The target is a conserved, possibly RNA-binding protein from Actinomycetes that contains a Zn-ribbon-like motif.

Target sequence: MGEADLAELLAFIPRWLAVVDAETPRQRAAELNELLTMSSSHPRLTDHADGGWHIHYRDDDLGLAGVVRAVVSVGTALHLTGRGMDRLSRCALAECGRAYGDFTRAGRQRYCSHACANRDAVRRFRARRAERSG

Starting nanobody, numbered sequentially along the chain: QVQLQESGGGLVQAGGSLRLSCAASAADGVISILGWYRQAPGKERAAAAAAHRNGTTYAADSVKGRFTISRDNAKNTVYLQMNSLKPEDTAVYYCAAFQFGPGFQFYWGQGTQVTVSS

The two are predicted to dock like this:
């Protein structure tokens, strides 16, 4: 991985998190469409490679960042269109906050993992006990 | 899962220096990239500098020549030496870790405030 590849990956992450943090499906789709455009090439004419005009399809040698951007952007789009536009969120445990996709049948997942769900449940239980034992 | 611990922020006069450090711990897997994002008031979080475990580094154009990033792979720790600080460097600096493995994992630290006064 070279410096340019690293720079591209680092710039992508906040943009993908904007998709995660979008407030409405329309906003989420707009953010994701921007990423999909950035992650793909289209046919174009160029004369810079060898002094003649030729058609250029897309970058033939994707670096690691290019592969990650394409896989993540397209994968996110496939998940949301297949399962629902609301199936991408942040973990409800405040100290975690990790982004996750909801693959459950009911679509009601609130935590990125069972461990986070259990940790939050224990915390709520202890808070209720503290209130009653005062 | 990855835990990130940042240190080294604070208040400094313009022209001064600070050194940030971030120690990462991972239960499994290798942390491919460690680095720093920063978020100034009213701005979006943006990469300031980062280091890949293979030795490749990045620094944003706005900090090149002033900020130097270094990484100790044995300690999973990244350091950001910030010299010739300017008021526009005032931001919350977030350590960030990027882990390749089964899937793709990205982690933020809680952030450390850097304030540069004129």

All structures and changes in binding described here are computed predictions, not laboratory measurements.

The first trial combines A59P, F100Y and F104Y. Binder A59 grazes target E3, while in CDR3, F100 rests on target L9, L64 and V68, and F104 on target I13, V68 and V72. The predicted verdict is greatly reduced binding. No reliable pose emerges; burying hydroxyls among aliphatic side chains may be costly, although the proline could also be responsible.

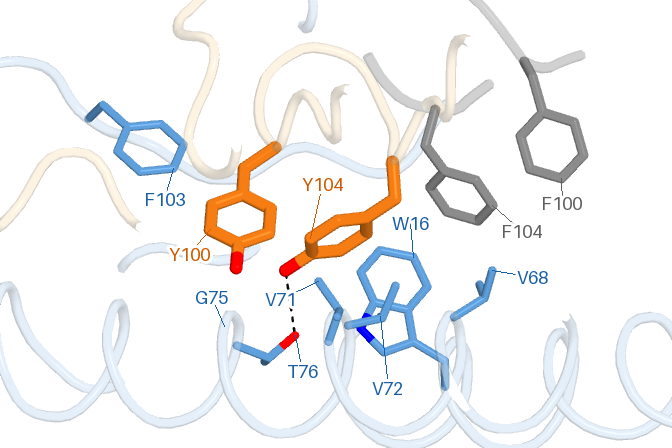
F104Y and F100Y near target W16, V68 and V72, with old side chains gray, new ones orange and target residues blue. Throughout, dashed lines are the polar contacts of just the one model drawn; only those that persist from model to model count as bonds in the text.

The next trial makes G103L, at a position without stable contact, and F106D, which replaces a ring lying against target I13 and L17. The modelled complex seems more tightly bound, and this variant becomes the parent. D106 forms a salt bridge with target R90, L103 finds no lasting partner, and binder F104 exchanges target V68 for W16. The charge pair is a plausible cause, but neither edit is tested alone.

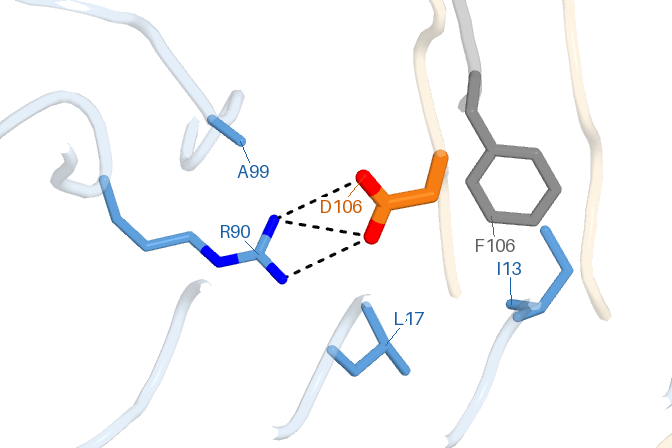
F106D with target I13, L17, R90 and A99.

T57D, F98Y and F100R alter residues that respectively brush target E3 and L6, touch I13, and cover L9 and V68. Introducing them sharply decreases predicted affinity. The binder cannot be placed with confidence, perhaps because polar groups now face a nonpolar surface.

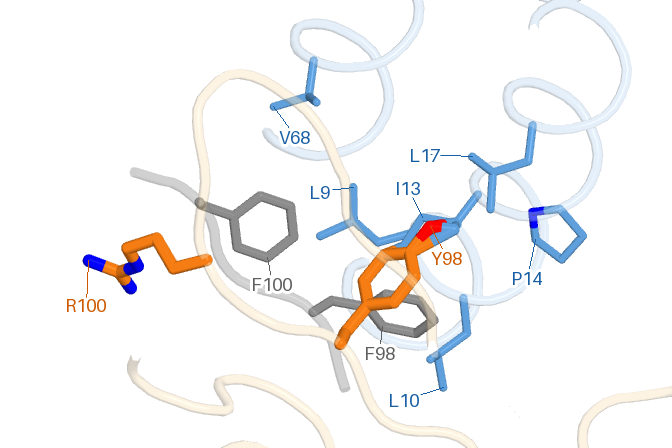
F98Y and F100R near target L9, I13 and V68.

In CDR2, H52Y, N54L and T56Y replace the residues around the target's N-terminus, where binder H52 leans on M1 and both N54 and T56 hydrogen-bond to its backbone. This variant is expected to bind far more weakly than the parent. Its pose is uncertain, but the larger side chains may crowd the site and forfeit those bonds.

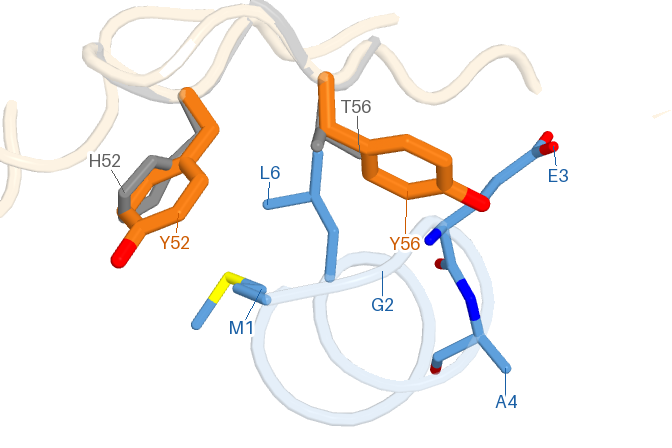
T56Y and H52Y overlaid on the parent's pose, beside target M1, G2 and E3.

F100Y and F104Y return, now with Y107S. In the parent, F100 contacts target L9 and V68, F104 contacts target I13 and W16, and Y107 lies against target R98 and hydrogen-bonds to it. The variant is predicted to lose much of its affinity. With no dependable pose, suspicion falls on the tyrosine pair shared with the first trial.

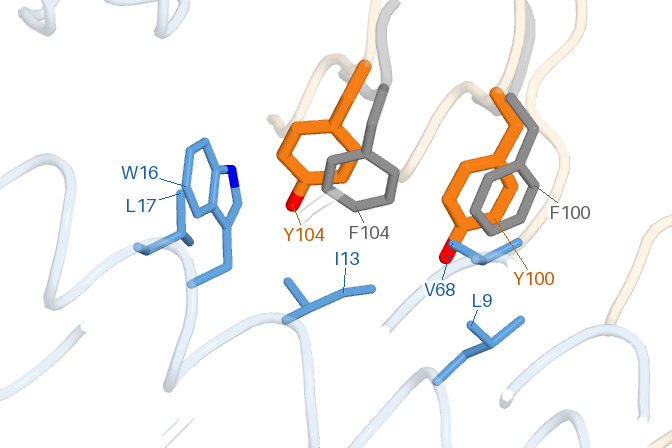
F104Y and F100Y among target L9, I13, W16 and V68.

F100W enlarges the ring over target L9 and V68, and Y107L removes the tyrosine bonded to target R98. Binding holds about steady in the model, and the parent is retained. W100 keeps both partners, whereas L107 has no persistent contact. Position 100 thus appears to accept a larger aromatic, and the tyrosine's bond looks dispensable.

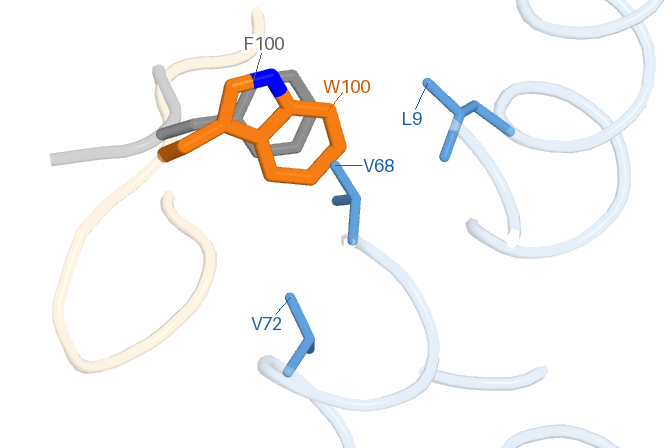
F100W with target L9, V68 and V72, the parent overlaid on the variant's pose.

F104E and Y107K put charges in place of the rings that meet target I13 and W16, and target R98, respectively. The computed verdict is reduced binding. K107 hydrogen-bonds to the backbone of target E95 and C96, but E104 merely skims R98. The new bonds probably fail to repay the lost hydrophobic packing.

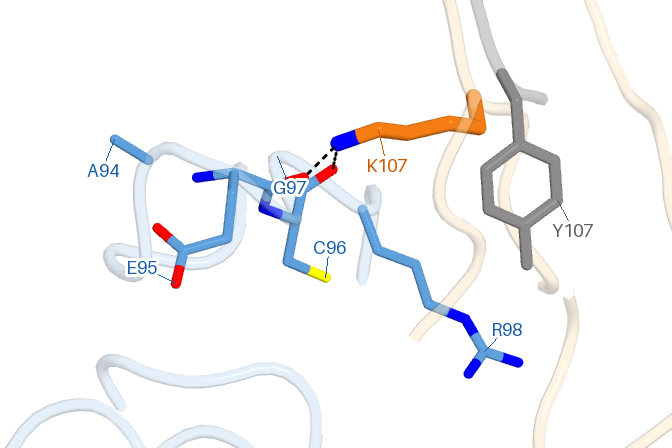
Y107K beside target E95, C96 and R98.

A50S, Y58F and F104K come next. Binder A50 touches target L10, Y58 spans target L6, A7 and L10, and F104 sits on target I13 and W16. With these edits, the modelled complex seems far more loosely bound. No trustworthy pose is available, though a penalty for charge at 104 would agree with the preceding trial.

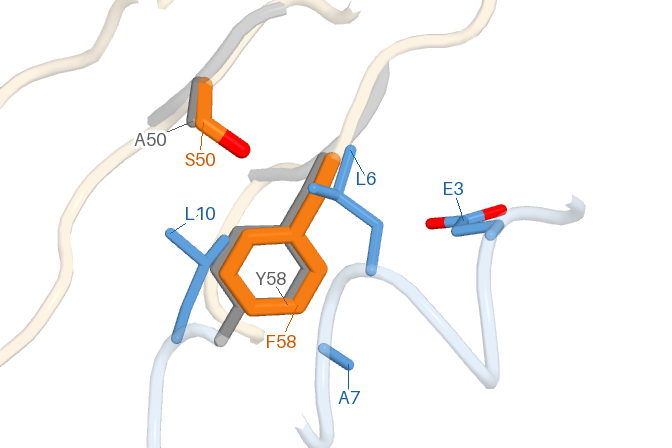
Y58F and A50S overlaid on the parent's pose, near target L6, A7 and L10.

Y58D removes the ring over target L6, A7 and L10, while F98Y adds a hydroxyl beside target I13. Introducing the pair greatly decreases predicted affinity. The geometry is unresolved; the aspartate may be repelled by target E3, and either polar group may be hard to bury.

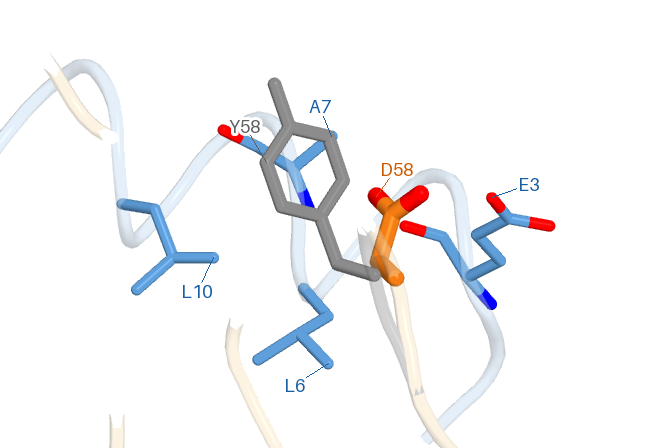
Y58D overlaid on the parent's pose, with target E3, L6, A7 and L10.

N54D changes a hydrogen-bonding partner of target M1, and F98L and F104L replace rings that both touch target I13, the latter also W16. The variant is expected to bind on par with the parent and is not carried forward. All three positions keep their partners, suggesting that leucine can stand in for these rings. Elsewhere, the salt bridge from D106 to target R90 disappears without evident net cost.

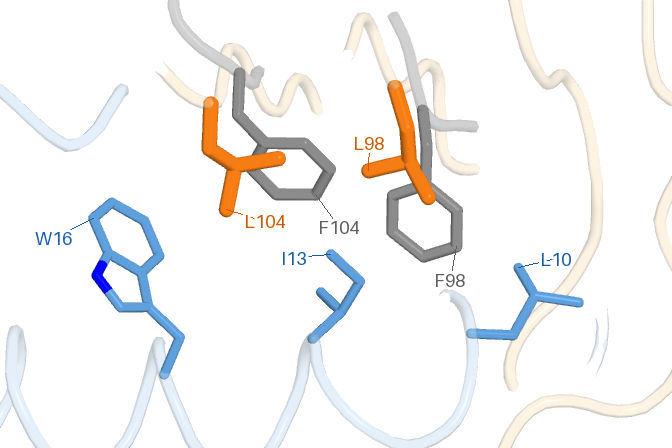
F104L and F98L with target L10, I13 and W16.

Another trial joins Y58V, P102F and F104L. Binder Y58 covers target L6, A7 and L10, P102 has no regular partner, and F104 meets target I13 and W16. The variant is predicted to gain greatly in affinity and becomes the parent. In a shifted pose, F102 reaches target G75, L78 and H79, L104 adds target F12, and V58 settles against target E3 and L6, while binder Y37 releases target L10. The newly covered helical patch under F102 is a likely contributor, although the three edits share the result.

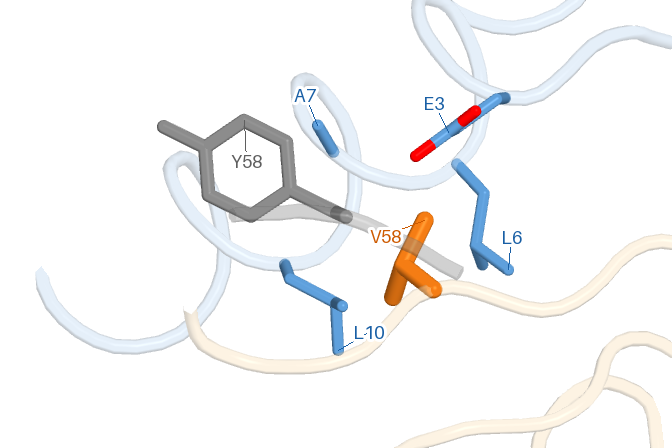
Y58V beside target E3, L6, A7 and L10.

R53S and Q105N alter two residues that have no sustained contact with the target. Modelled binding drops. S53 remains unengaged and N105 gains a hydrogen bond to target R98, so the contacts do not explain the decline.

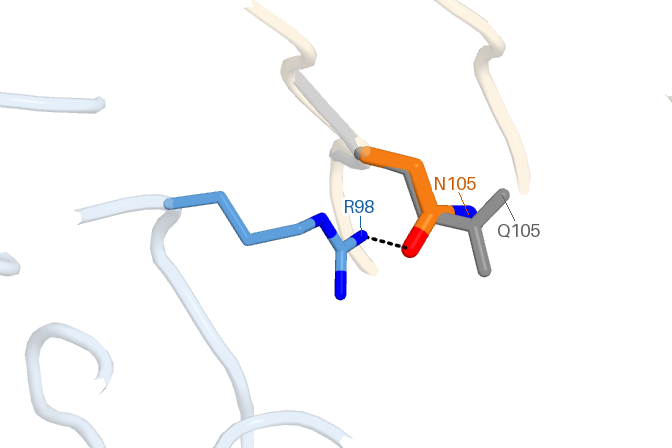
Q105N next to target R98.

V58L lengthens the side chain on target E3 and L6, and F100V shrinks the one on target L9, I13, V68 and V72. The predicted verdict is reduced binding. L58 adds target A7, but V100 retains only V68, and binder F102 loses target L78. Valine is probably too short to span the two target helices that meet at position 100.

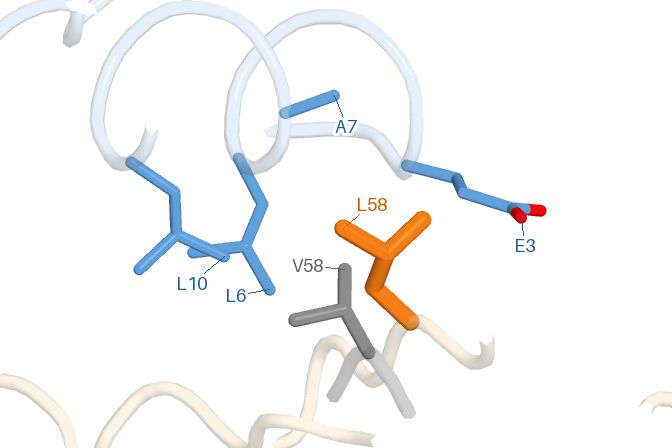
V58L with target E3, L6, A7 and L10.

I33L, in CDR1, accompanies L104F and Y107H. Binder I33 touches target L6 and L9, L104 nestles among target F12, I13 and W16, and Y107 lies on target R98. The computed complex seems much more loosely bound. L33 adds target L10, and H107 scarcely reaches R98. F104 trades target F12 for V72 and forms a backbone hydrogen bond with W16, while binder N54 loses its bond to target M1. A ring at 104 may suit the shifted pose less well than the earlier one, but the other edits could equally matter.

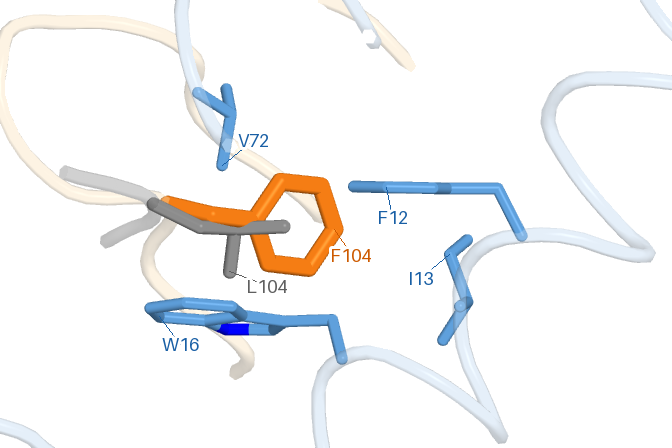
L104F among target F12, I13, W16 and V72.

Y107H is then combined with T57Y and L104Q. The original residues respectively rest on target R98, graze E3 and L6, and contact F12, I13 and W16. Introducing these edits decreases predicted affinity steeply. The pose moves, Q104 lacks the F12 contact, and Y57 and H107 make only glancing contact. Hydrogen bonds to the backbone of target M1 and A99 also vanish. An amide probably suits the nonpolar site at 104 poorly, though H107 is common to both this loss and the previous one.

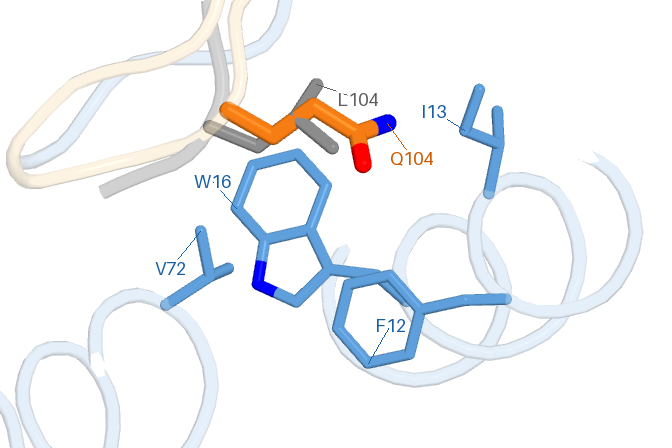
L104Q with target F12, I13, W16 and V72.

F102W enlarges the ring on target G75, L78 and H79, while L104G deletes the side chain on target F12, I13 and W16. The variant is expected to bind far more weakly than the parent. W102 gives up target L78 for T76 and F103, and G104 hardly engages the target. An unfilled space at 104 and a more flexible loop are plausible causes, but the tryptophan's effect cannot be separated.

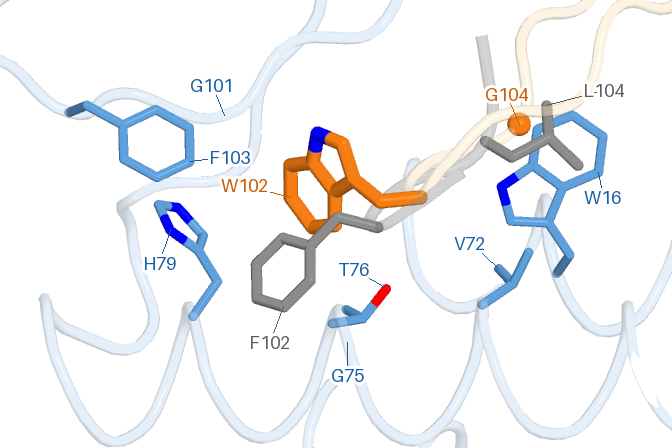
F102W and L104G near target W16, G75, T76 and H79.

The best design overall carries Y58V, P102F, G103L, F104L and F106D, and is predicted to bind far better than the starting nanobody, with a confidently modelled interface.

Final sequence: QVQLQESGGGLVQAGGSLRLSCAASAADGVISILGWYRQAPGKERAAAAAAHRNGTTVAADSVKGRFTISRDNAKNTVYLQMNSLKPEDTAVYYCAAFQFGFLLQDYWGQGTQVTVSS

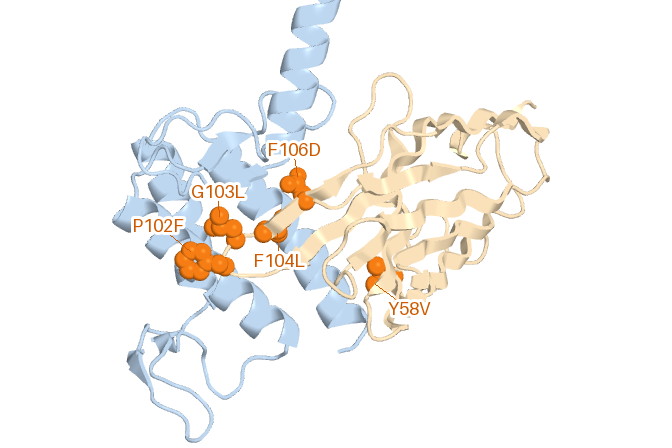
The whole final complex, with the target pale blue, the binder pale orange and side chains that differ from the start as orange spheres.

The predictions favor a binder that lays a hydrophobic CDR3 across the target's helices. They prefer a large aromatic at 100, bridging target L9 and I13 to V68 and V72, and phenylalanine at 102, against target G75, L78 and H79. Leucines at 103 and 104 both meet target W16, and a nonpolar residue at 98 covers target I13. Binder I33, A50 and V58 extend this surface along target L6, L9 and L10.

Polar groups are favored at the margins, where binder N54 and T56 bond to the backbone of target M1 and binder D106 pairs with target R90. The predictions disfavor tyrosine at 98, tyrosine or charge at 100 and 104, much smaller side chains at those two positions, and added bulk around the target's N-terminus, although each of these cautions rests on edits made in combination.